Designing a minibinder against a Siphonobacter aminotransferase

The target is an aminotransferase from Siphonobacter, possibly a single domain of it: MKTTYQIKSSNAGFEIYNEHEKLLTTFRYDGWFSSNGKAELPDKQLFLKPKNIWASKFDIFINEIDKGDIVFNWKGQIIIRIDYDGKEKIFLLKGRGLMNHHFILENEMGIVTLAFMPRFNWTSFRYEYQVEVEPNQESPLELLISCQFAINLYMTMTTAAAV

The starting binder has 75 residues: MKRSTVRKHAKKYIKDLGKRRPGLENLDTTSLLGVSLKFARDLAEALGEDIDEEIQDMVLEVFHEEYMKWKKENQ

A model of the two together, with the target as the first chain:
């Protein structure tokens, strides 16, 4: 009954699969040392680009139109604002569990809409995420991509700050 | 929160961190963001103040300016 996705890391980004192992999209960073990146979606292109030089904020472009942003704040919160329906939606992405490896996405009303559960793949030596969509909640690819991008950055940032 | 207060705290924070963390001068952008957000959290706690988005932008800007100065002096 619940819609699920699998998100698998690659050297150049990540891939999102549906519950039948069909590849839905690939996100690729623009280079070895860039946090910019892009994905091809059905009938559109998504591009994530730093809004400022210290990269605490990223613009979300869909077909070269600014449709939202991703903001990292000092409280460890990740705020995702995105227009995918003619209306801006605001989400809060939160780490949960030991070391903040499990993530949940809440809407403006505090209702959980997506859950990102990590699994380490010992064969490939890379992590994978299973995403569960809560009943009656939307999971457009642009939202899934924005969330996973933010999770990847969050994990890097928190490792760097642990000193 | 004043820019000069942030700068004073940032200078000390970076100097102290540089003494205990080898390779601090070589942080990539994402790692530096992580350190700078940690600084912002520690600063908010030390001053007993909340930091809104505009204040955070200023805090991160000042921290990055001071980091780049320190990095130049330590290369």
């Amino acid at each position: 009954m619940k819609t699920t996705y699998q998100i698998k890391s690659s050297n150049a980004g990540f891939e999102i699969y549906n519950e039948h192992e069909k590849l839905l999209t690939t996100f690729r960073y623009d280079g070895w040392f860039s946090s910019n990146g892009k994905a091809e979606l059905p009938d559109k292109q998504l591009f994530l680009k730093p809004k400022n030089i210290w990269a605490s904020k990223f613009d979300i472009f869909i077909n070269e139109i600014d449709k939202g942003d991703i903001v990292f704040n000092w409280k460890g919160q990740i705020i995702i604002r995105i227009d995918y329906d003619g209306k801006e939606k605001i989400f809060l992405l939160k780490g949960r569990g030991l070391m903040n490896h499990h993530f949940i996405l809440e809407n403006e009303m505090g209702i959980v809409t997506l859950a990102f559960m990590p699994r380490f793949n010992w064969t490939s030596f890379r992590y994978e995420y299973q995403v569960e969509v809560e009943p009656n909640q939307e999971s457009p690819l642009e939202l899934l991509i924005s969330c996973q991008f933010a999770i990847n950055l969050y994990m890097t940032m928190t490792t760097a700050a642990a000193v | 929160m004043k820019r000069s207060t942030v700068r004073k705290h940032a200078k000390k924070y970076i100097k102290d961190l540089g003494k205990r963390r080898p390779g601090l001068e070589n942080l990539d952008t994402t790692s530096l963001l992580g350190v700078s957000l940690k600084f912002a959290r520690d600063l908010a706690e030390a001053l007993g103040e909340d930091i809104d988005e505009e204040i955070q932008d200023m805090v991160l800007e000042v921290f990055h300016e001071e980091y780049m100065k320190w990095k130049k002096e330590n290369q």

All structures and outcomes here are computational predictions, judged at the binding interface rather than measured.

Trial 1. Does the binder change A44Q weaken the interaction with the target?

Prediction: No, the interaction is essentially unaffected, and the starting design remains the incumbent, the best so far. Alanine and glutamine both rest against target W74 from the binder's second helix. The longer side chain finds no new partner, while binder L33 loses touch with target A55 and binder D50 loses its salt bridge to target K75.

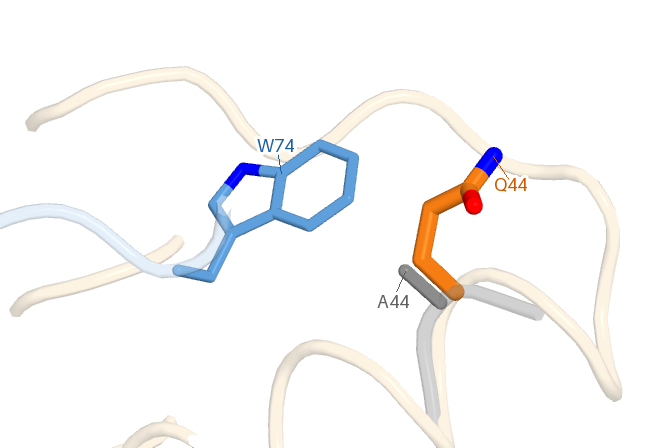
A44Q beside target W74, with the old side chain in gray, the new one in orange and the target in blue. These views use one predicted model apiece and draw its polar contacts as dashes; some don't hold up in repeat predictions, and the text doesn't count them.

Trial 2. Should the I51L variant bind the target worse than the incumbent?

Prediction: No, it should bind better, and I51L is carried forward. Either side chain at this binder loop position lies against target W74, with the backbone hydrogen-bonded to the same residue. Elsewhere, binder T30 now reaches target M157, and binder Q56 settles against W74. Leucine's different branching may let the binder sit more snugly.

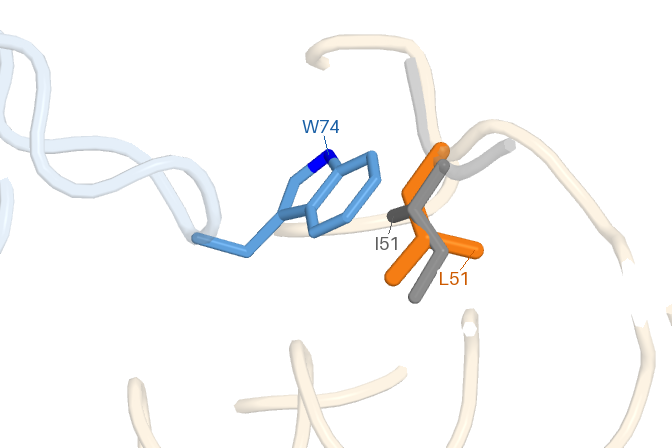
I51L beside target W74.

Trial 3. What is the call on L51K + L60Y: keep, cut or indifferent?

Prediction: Cut; computed binding is far worse. In the incumbent, loop residue L51 touches target W74, and L60 in the third helix touches target W54. The variant has no reliably modelled binding position. A charge beside one tryptophan or a bulky ring beside the other could be responsible.

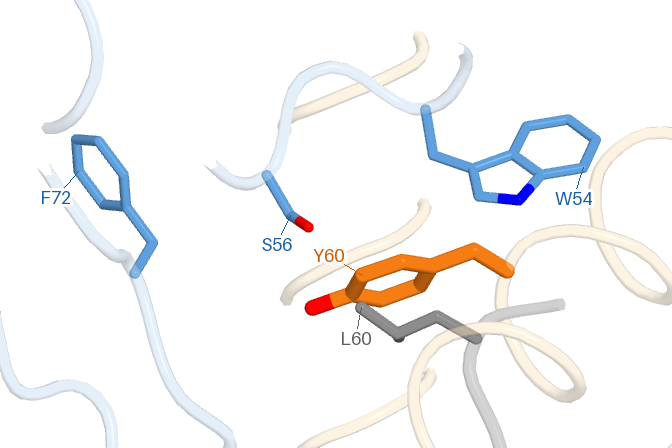
L60Y with target W54, S56 and F72.

Trial 4. Does L37I + Q56T improve binding to the target?

Prediction: No, it makes predicted binding much worse. Binder L37, in the second helix, lies against target N73 and M157, while binder Q56, in the third, hydrogen-bonds to the backbone of target F72 and W74. The variant cannot be placed with confidence. Threonine may be too short for those bonds, and both new residues are beta-branched, which helices tend to disfavor, but their effects cannot be separated.

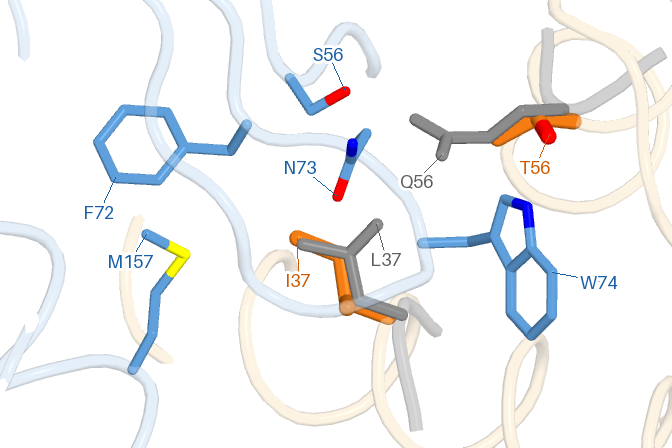
L37I + Q56T with target S56, F72, N73, W74 and M157.

Trial 5. Should R21E + A44I go into the affinity-maturation round?

Prediction: No; it seems to undermine binding. Binder loop residue R21 hydrogen-bonds to the backbone of target A160 and touches target V163. Glutamate, whose side chain cannot donate that bond, keeps only the V163 contact. Binder I44 still meets target W74, but binder D50 loses its salt bridge to target K75, and binder Q56 its packing against W74. Either change could account for the decline.

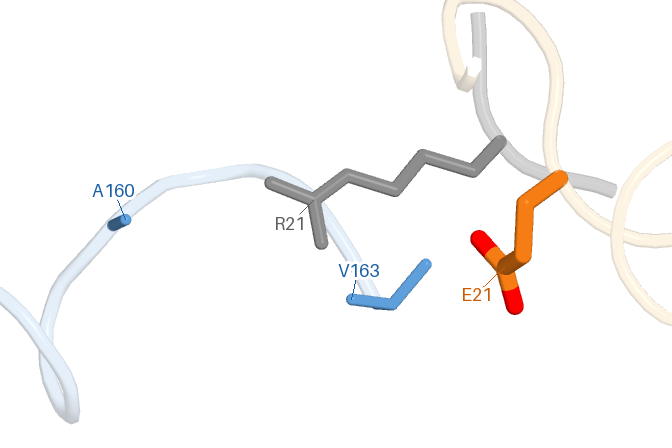
R21E with target A160 and V163.

Trial 6. If we make R21L + A44K, do we lose affinity?

Prediction: Yes, expected affinity falls sharply, and no dependable complex emerges. Leucine cannot reproduce arginine's side-chain hydrogen bond to target A160, and lysine puts a long, charged chain where alanine meets target W74. Both are plausible costs.

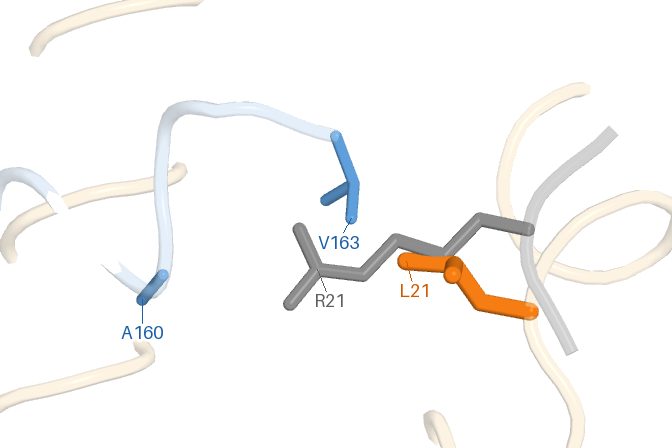
R21L with target A160 and V163.

Trial 7. Does L37S weaken the interaction between the binder and the target?

Prediction: Yes, it greatly weakens the modelled interaction. The incumbent's leucine sits against target N73 and M157; with serine, the binder's placement becomes uncertain. This single change suggests that the interface depends on nonpolar bulk here, which a small polar side chain cannot supply.

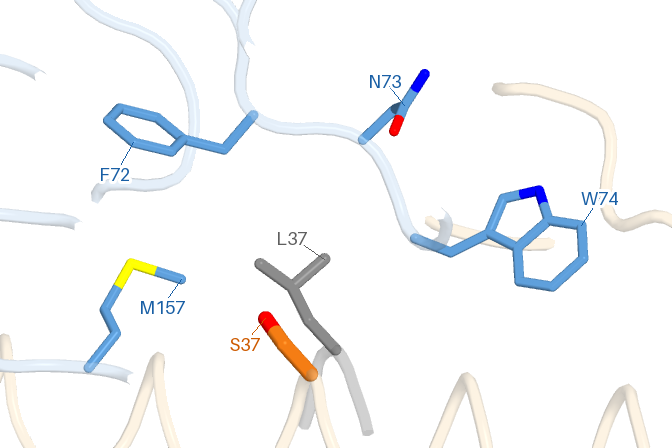
L37S with target F72, N73, W74 and M157.

Trial 8. Should the I55T variant bind worse than the incumbent?

Prediction: No, about the same, so the incumbent stays. Neither isoleucine nor threonine at this third-helix position makes lasting contact with the target, which probably explains the tolerance.

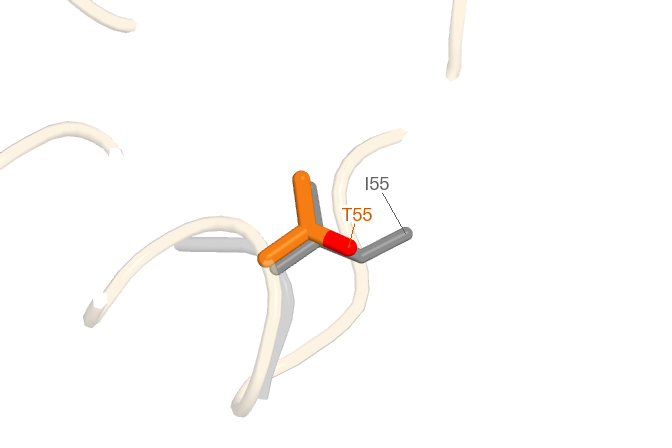
I55T, with no target residue near enough to be drawn.

Trial 9. Keep, cut or indifferent: what is the call on I55T + H64Y?

Prediction: Keep; computed binding improves, and both changes enter the incumbent. In the third helix, binder H64 touches only target W54, whereas tyrosine spans target I53 and W54. Binder T55 still has no consistent partner. Since I55T alone is neutral, the gain probably comes from the larger ring covering more of this hydrophobic target loop.

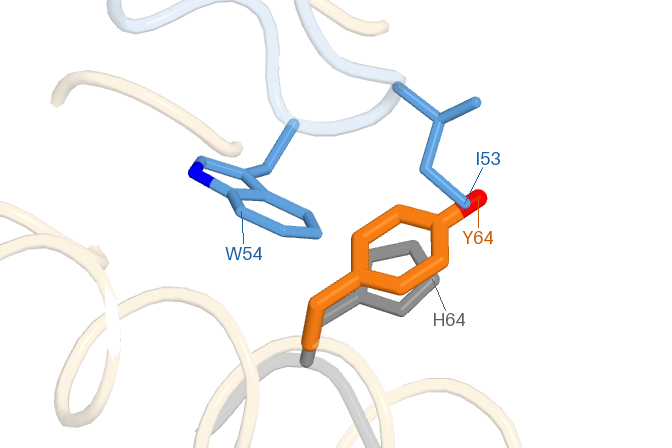
H64Y with target I53 and W54.

Trial 10. Does Y64F improve binding to the target?

Prediction: No, it makes predicted binding worse, so tyrosine stays. Phenylalanine keeps the contact with target I53 but loses target W54. The rings differ only by a hydroxyl, which may help position tyrosine across both residues, although no hydrogen bond from it to the target is seen.

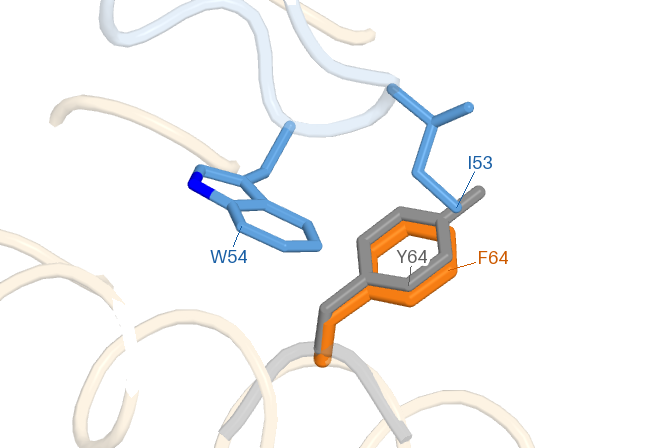
Y64F with target I53 and W54.

Trial 11. Should L37D + L60Q go into the affinity-maturation round?

Prediction: No; it seems to undermine binding severely. In the incumbent, L37 contacts target F72, N73 and M157, and L60 contacts target W54. The variant yields no trustworthy bound arrangement. Burying aspartate in a largely nonpolar patch is probably costly, in keeping with L37S, but the share due to L60Q is unknown.

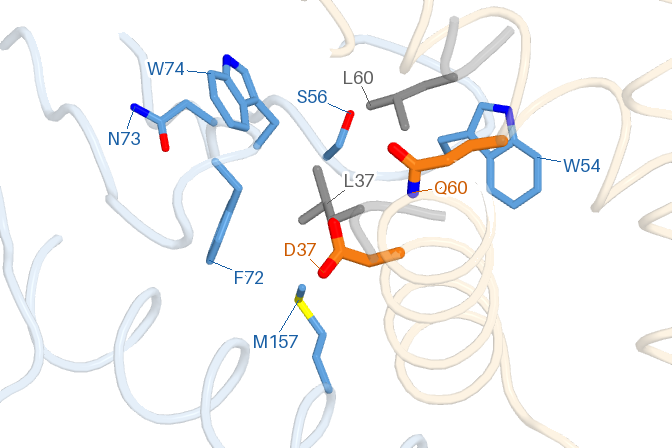
L37D + L60Q with target W54, S56, F72, N73, W74 and M157.

Trial 12. If we make A40E, do we lose affinity?

Prediction: Yes, expected affinity falls steeply. Binder A40, in the second helix, only grazes target W74. Glutamate presses against that ring, but binder T30 parts from target M157, binder L37 from target N73, and binder E53 from its salt-bridge partner, target R81. A larger, charged residue in this tight space may push the surrounding interface out of alignment.

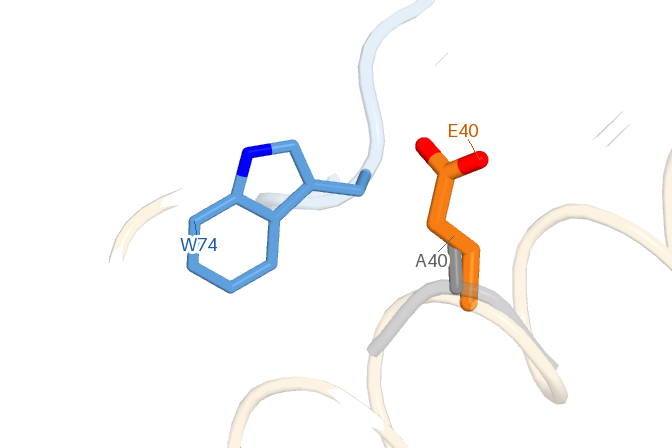
A40E beside target W74.

Trial 13. Does Q56R weaken the interaction with the target?

Prediction: Yes, it weakens the modelled interaction. Glutamine's hydrogen bonds to the backbone of target F72 and W74 disappear, and arginine merely brushes target S56, V71, N73 and W74. Nearby contacts shift: binder L37 trades target N73 for S56, for example, and binder L33 gains target F58. The new contacts apparently cannot compensate for losing a well-placed amide.

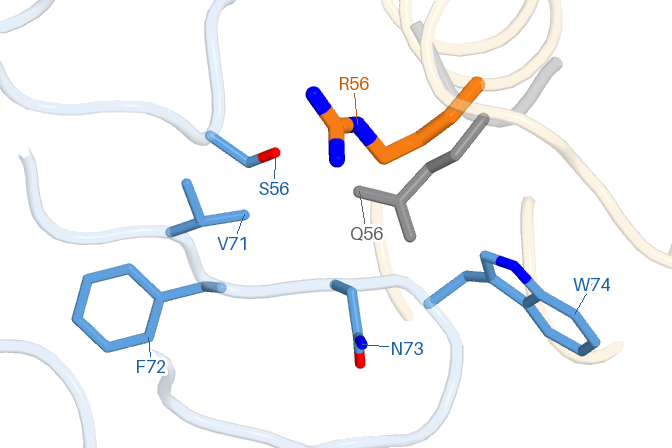
Q56R with target S56, V71, F72, N73 and W74.

Trial 14. Should the R41Q variant bind worse than the incumbent?

Prediction: No, about the same, and R41 is retained. From the second helix, arginine leans on target W74 and hydrogen-bonds to the backbone of target K75. Glutamine keeps only the packing, so that bond looks dispensable. Meanwhile, binder D50 gains contact with W74 and binder K38 loses target A161.

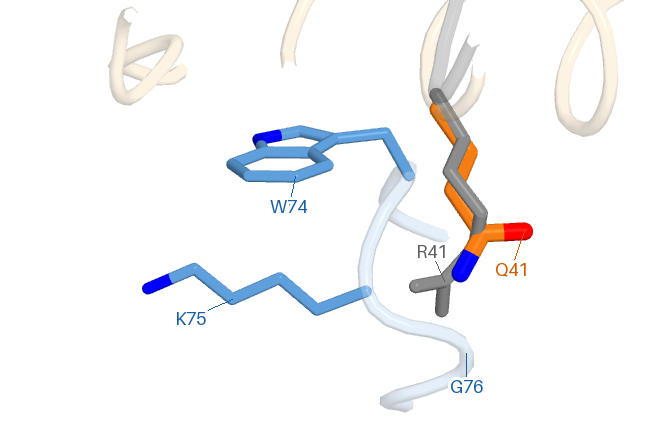
R41Q with target W74, K75 and G76.

Trial 15. What is the call on L33A: keep, cut or indifferent?

Prediction: Keep; computed binding improves, and L33A joins the incumbent. Leucine at this second-helix position touches target A55, S56 and M157, while alanine reaches only A55. The contacts do not explain the gain. Possibly the smaller residue relieves crowding or steadies the helix.

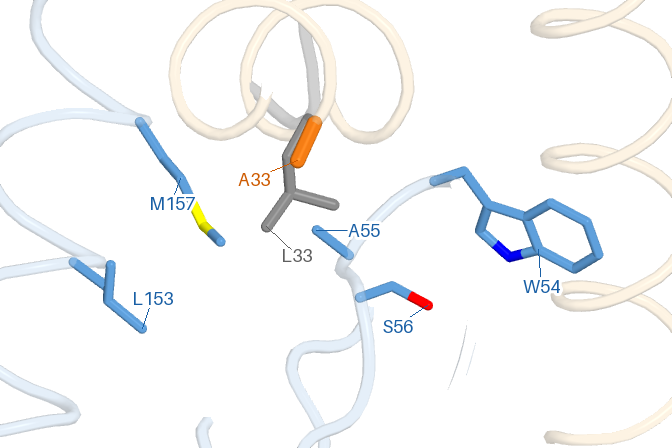
L33A with target W54, A55, S56, L153 and M157.

Trial 16. Does R20K + L51F improve binding to the target?

Prediction: No, it is roughly neutral, and neither change is carried forward. Binder position 20, in the first helix, has no persistent target contact with either residue. Binder F51 preserves both leucine's backbone hydrogen bond and its packing with target W74, suggesting room for a larger hydrophobic group.

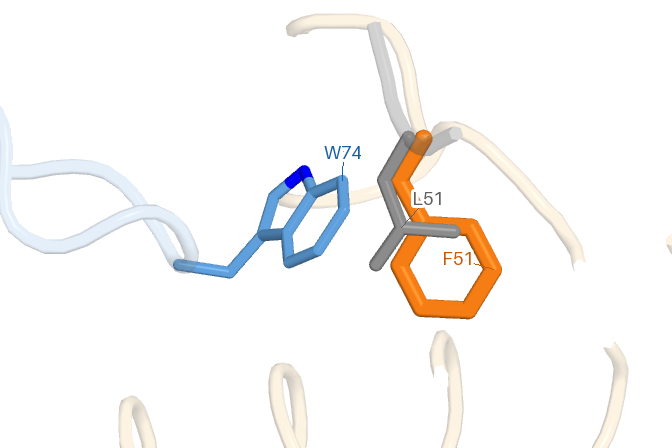
L51F beside target W74.

Trial 17. Should A40P + R41H go into the affinity-maturation round?

Prediction: No; it seems to undermine binding badly. Both new residues lie against target W74, but binder A33 loses target A55, and binder L37 exchanges target N73 for M157. Proline may distort the second helix, which carries all these binder residues, though a cost from histidine cannot be excluded.

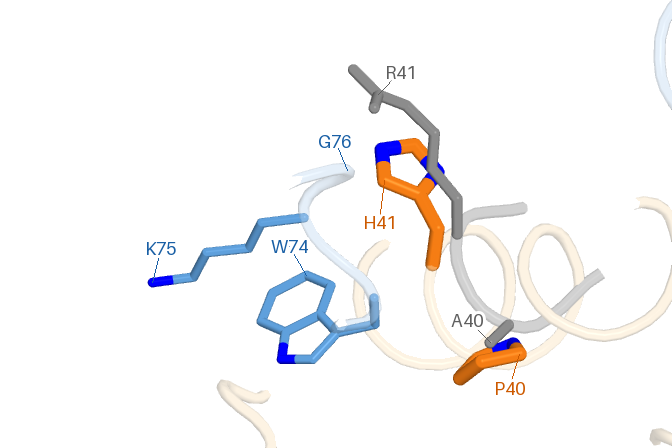
A40P + R41H with target W74, K75 and G76.

The best design overall is the incumbent from trial 15, which carries L33A + I51L + I55T + H64Y. It has a confidently modelled interface and is predicted to bind far better than the starting design.

Its sequence is: MKRSTVRKHAKKYIKDLGKRRPGLENLDTTSLAGVSLKFARDLAEALGEDLDEETQDMVLEVFYEEYMKWKKENQ

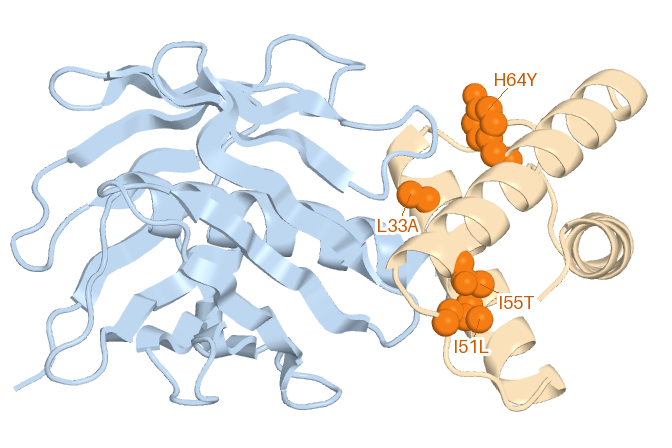
The whole final complex, with the target in pale blue, the binder in pale orange and the side chains that differ from the start as orange spheres.

The predictions favor a binder that fits closely around two target loop tryptophans, W74 and W54. Around W74, they favor leucine at binder position 37 against target F72 and N73, glutamine at 56 to bond with the target backbone, and a small alanine at 40. Binder position 51 suits leucine, with phenylalanine apparently tolerated. At W54, tyrosine at binder position 64 fares better than histidine or phenylalanine, and leucine at 60 adds packing, though it is never changed alone. Nearby, alanine is preferred to leucine at binder position 33.

The best model also retains binder R21 bonded to target A160, binder T30 against target L153, T156 and M157, and the binder's acidic D50, E53 and D57 facing the target's basic K75, K57 and R81, although no trial isolates their value. Binder positions 41 and 44 tolerate glutamine, and 55 tolerates threonine.

The predictions argue against a small polar residue at binder position 37, glutamate at 40 and arginine at 56. On the weaker evidence of paired changes, they also discourage a charge at 37 or 51, proline at 40, and replacing R21 or L60.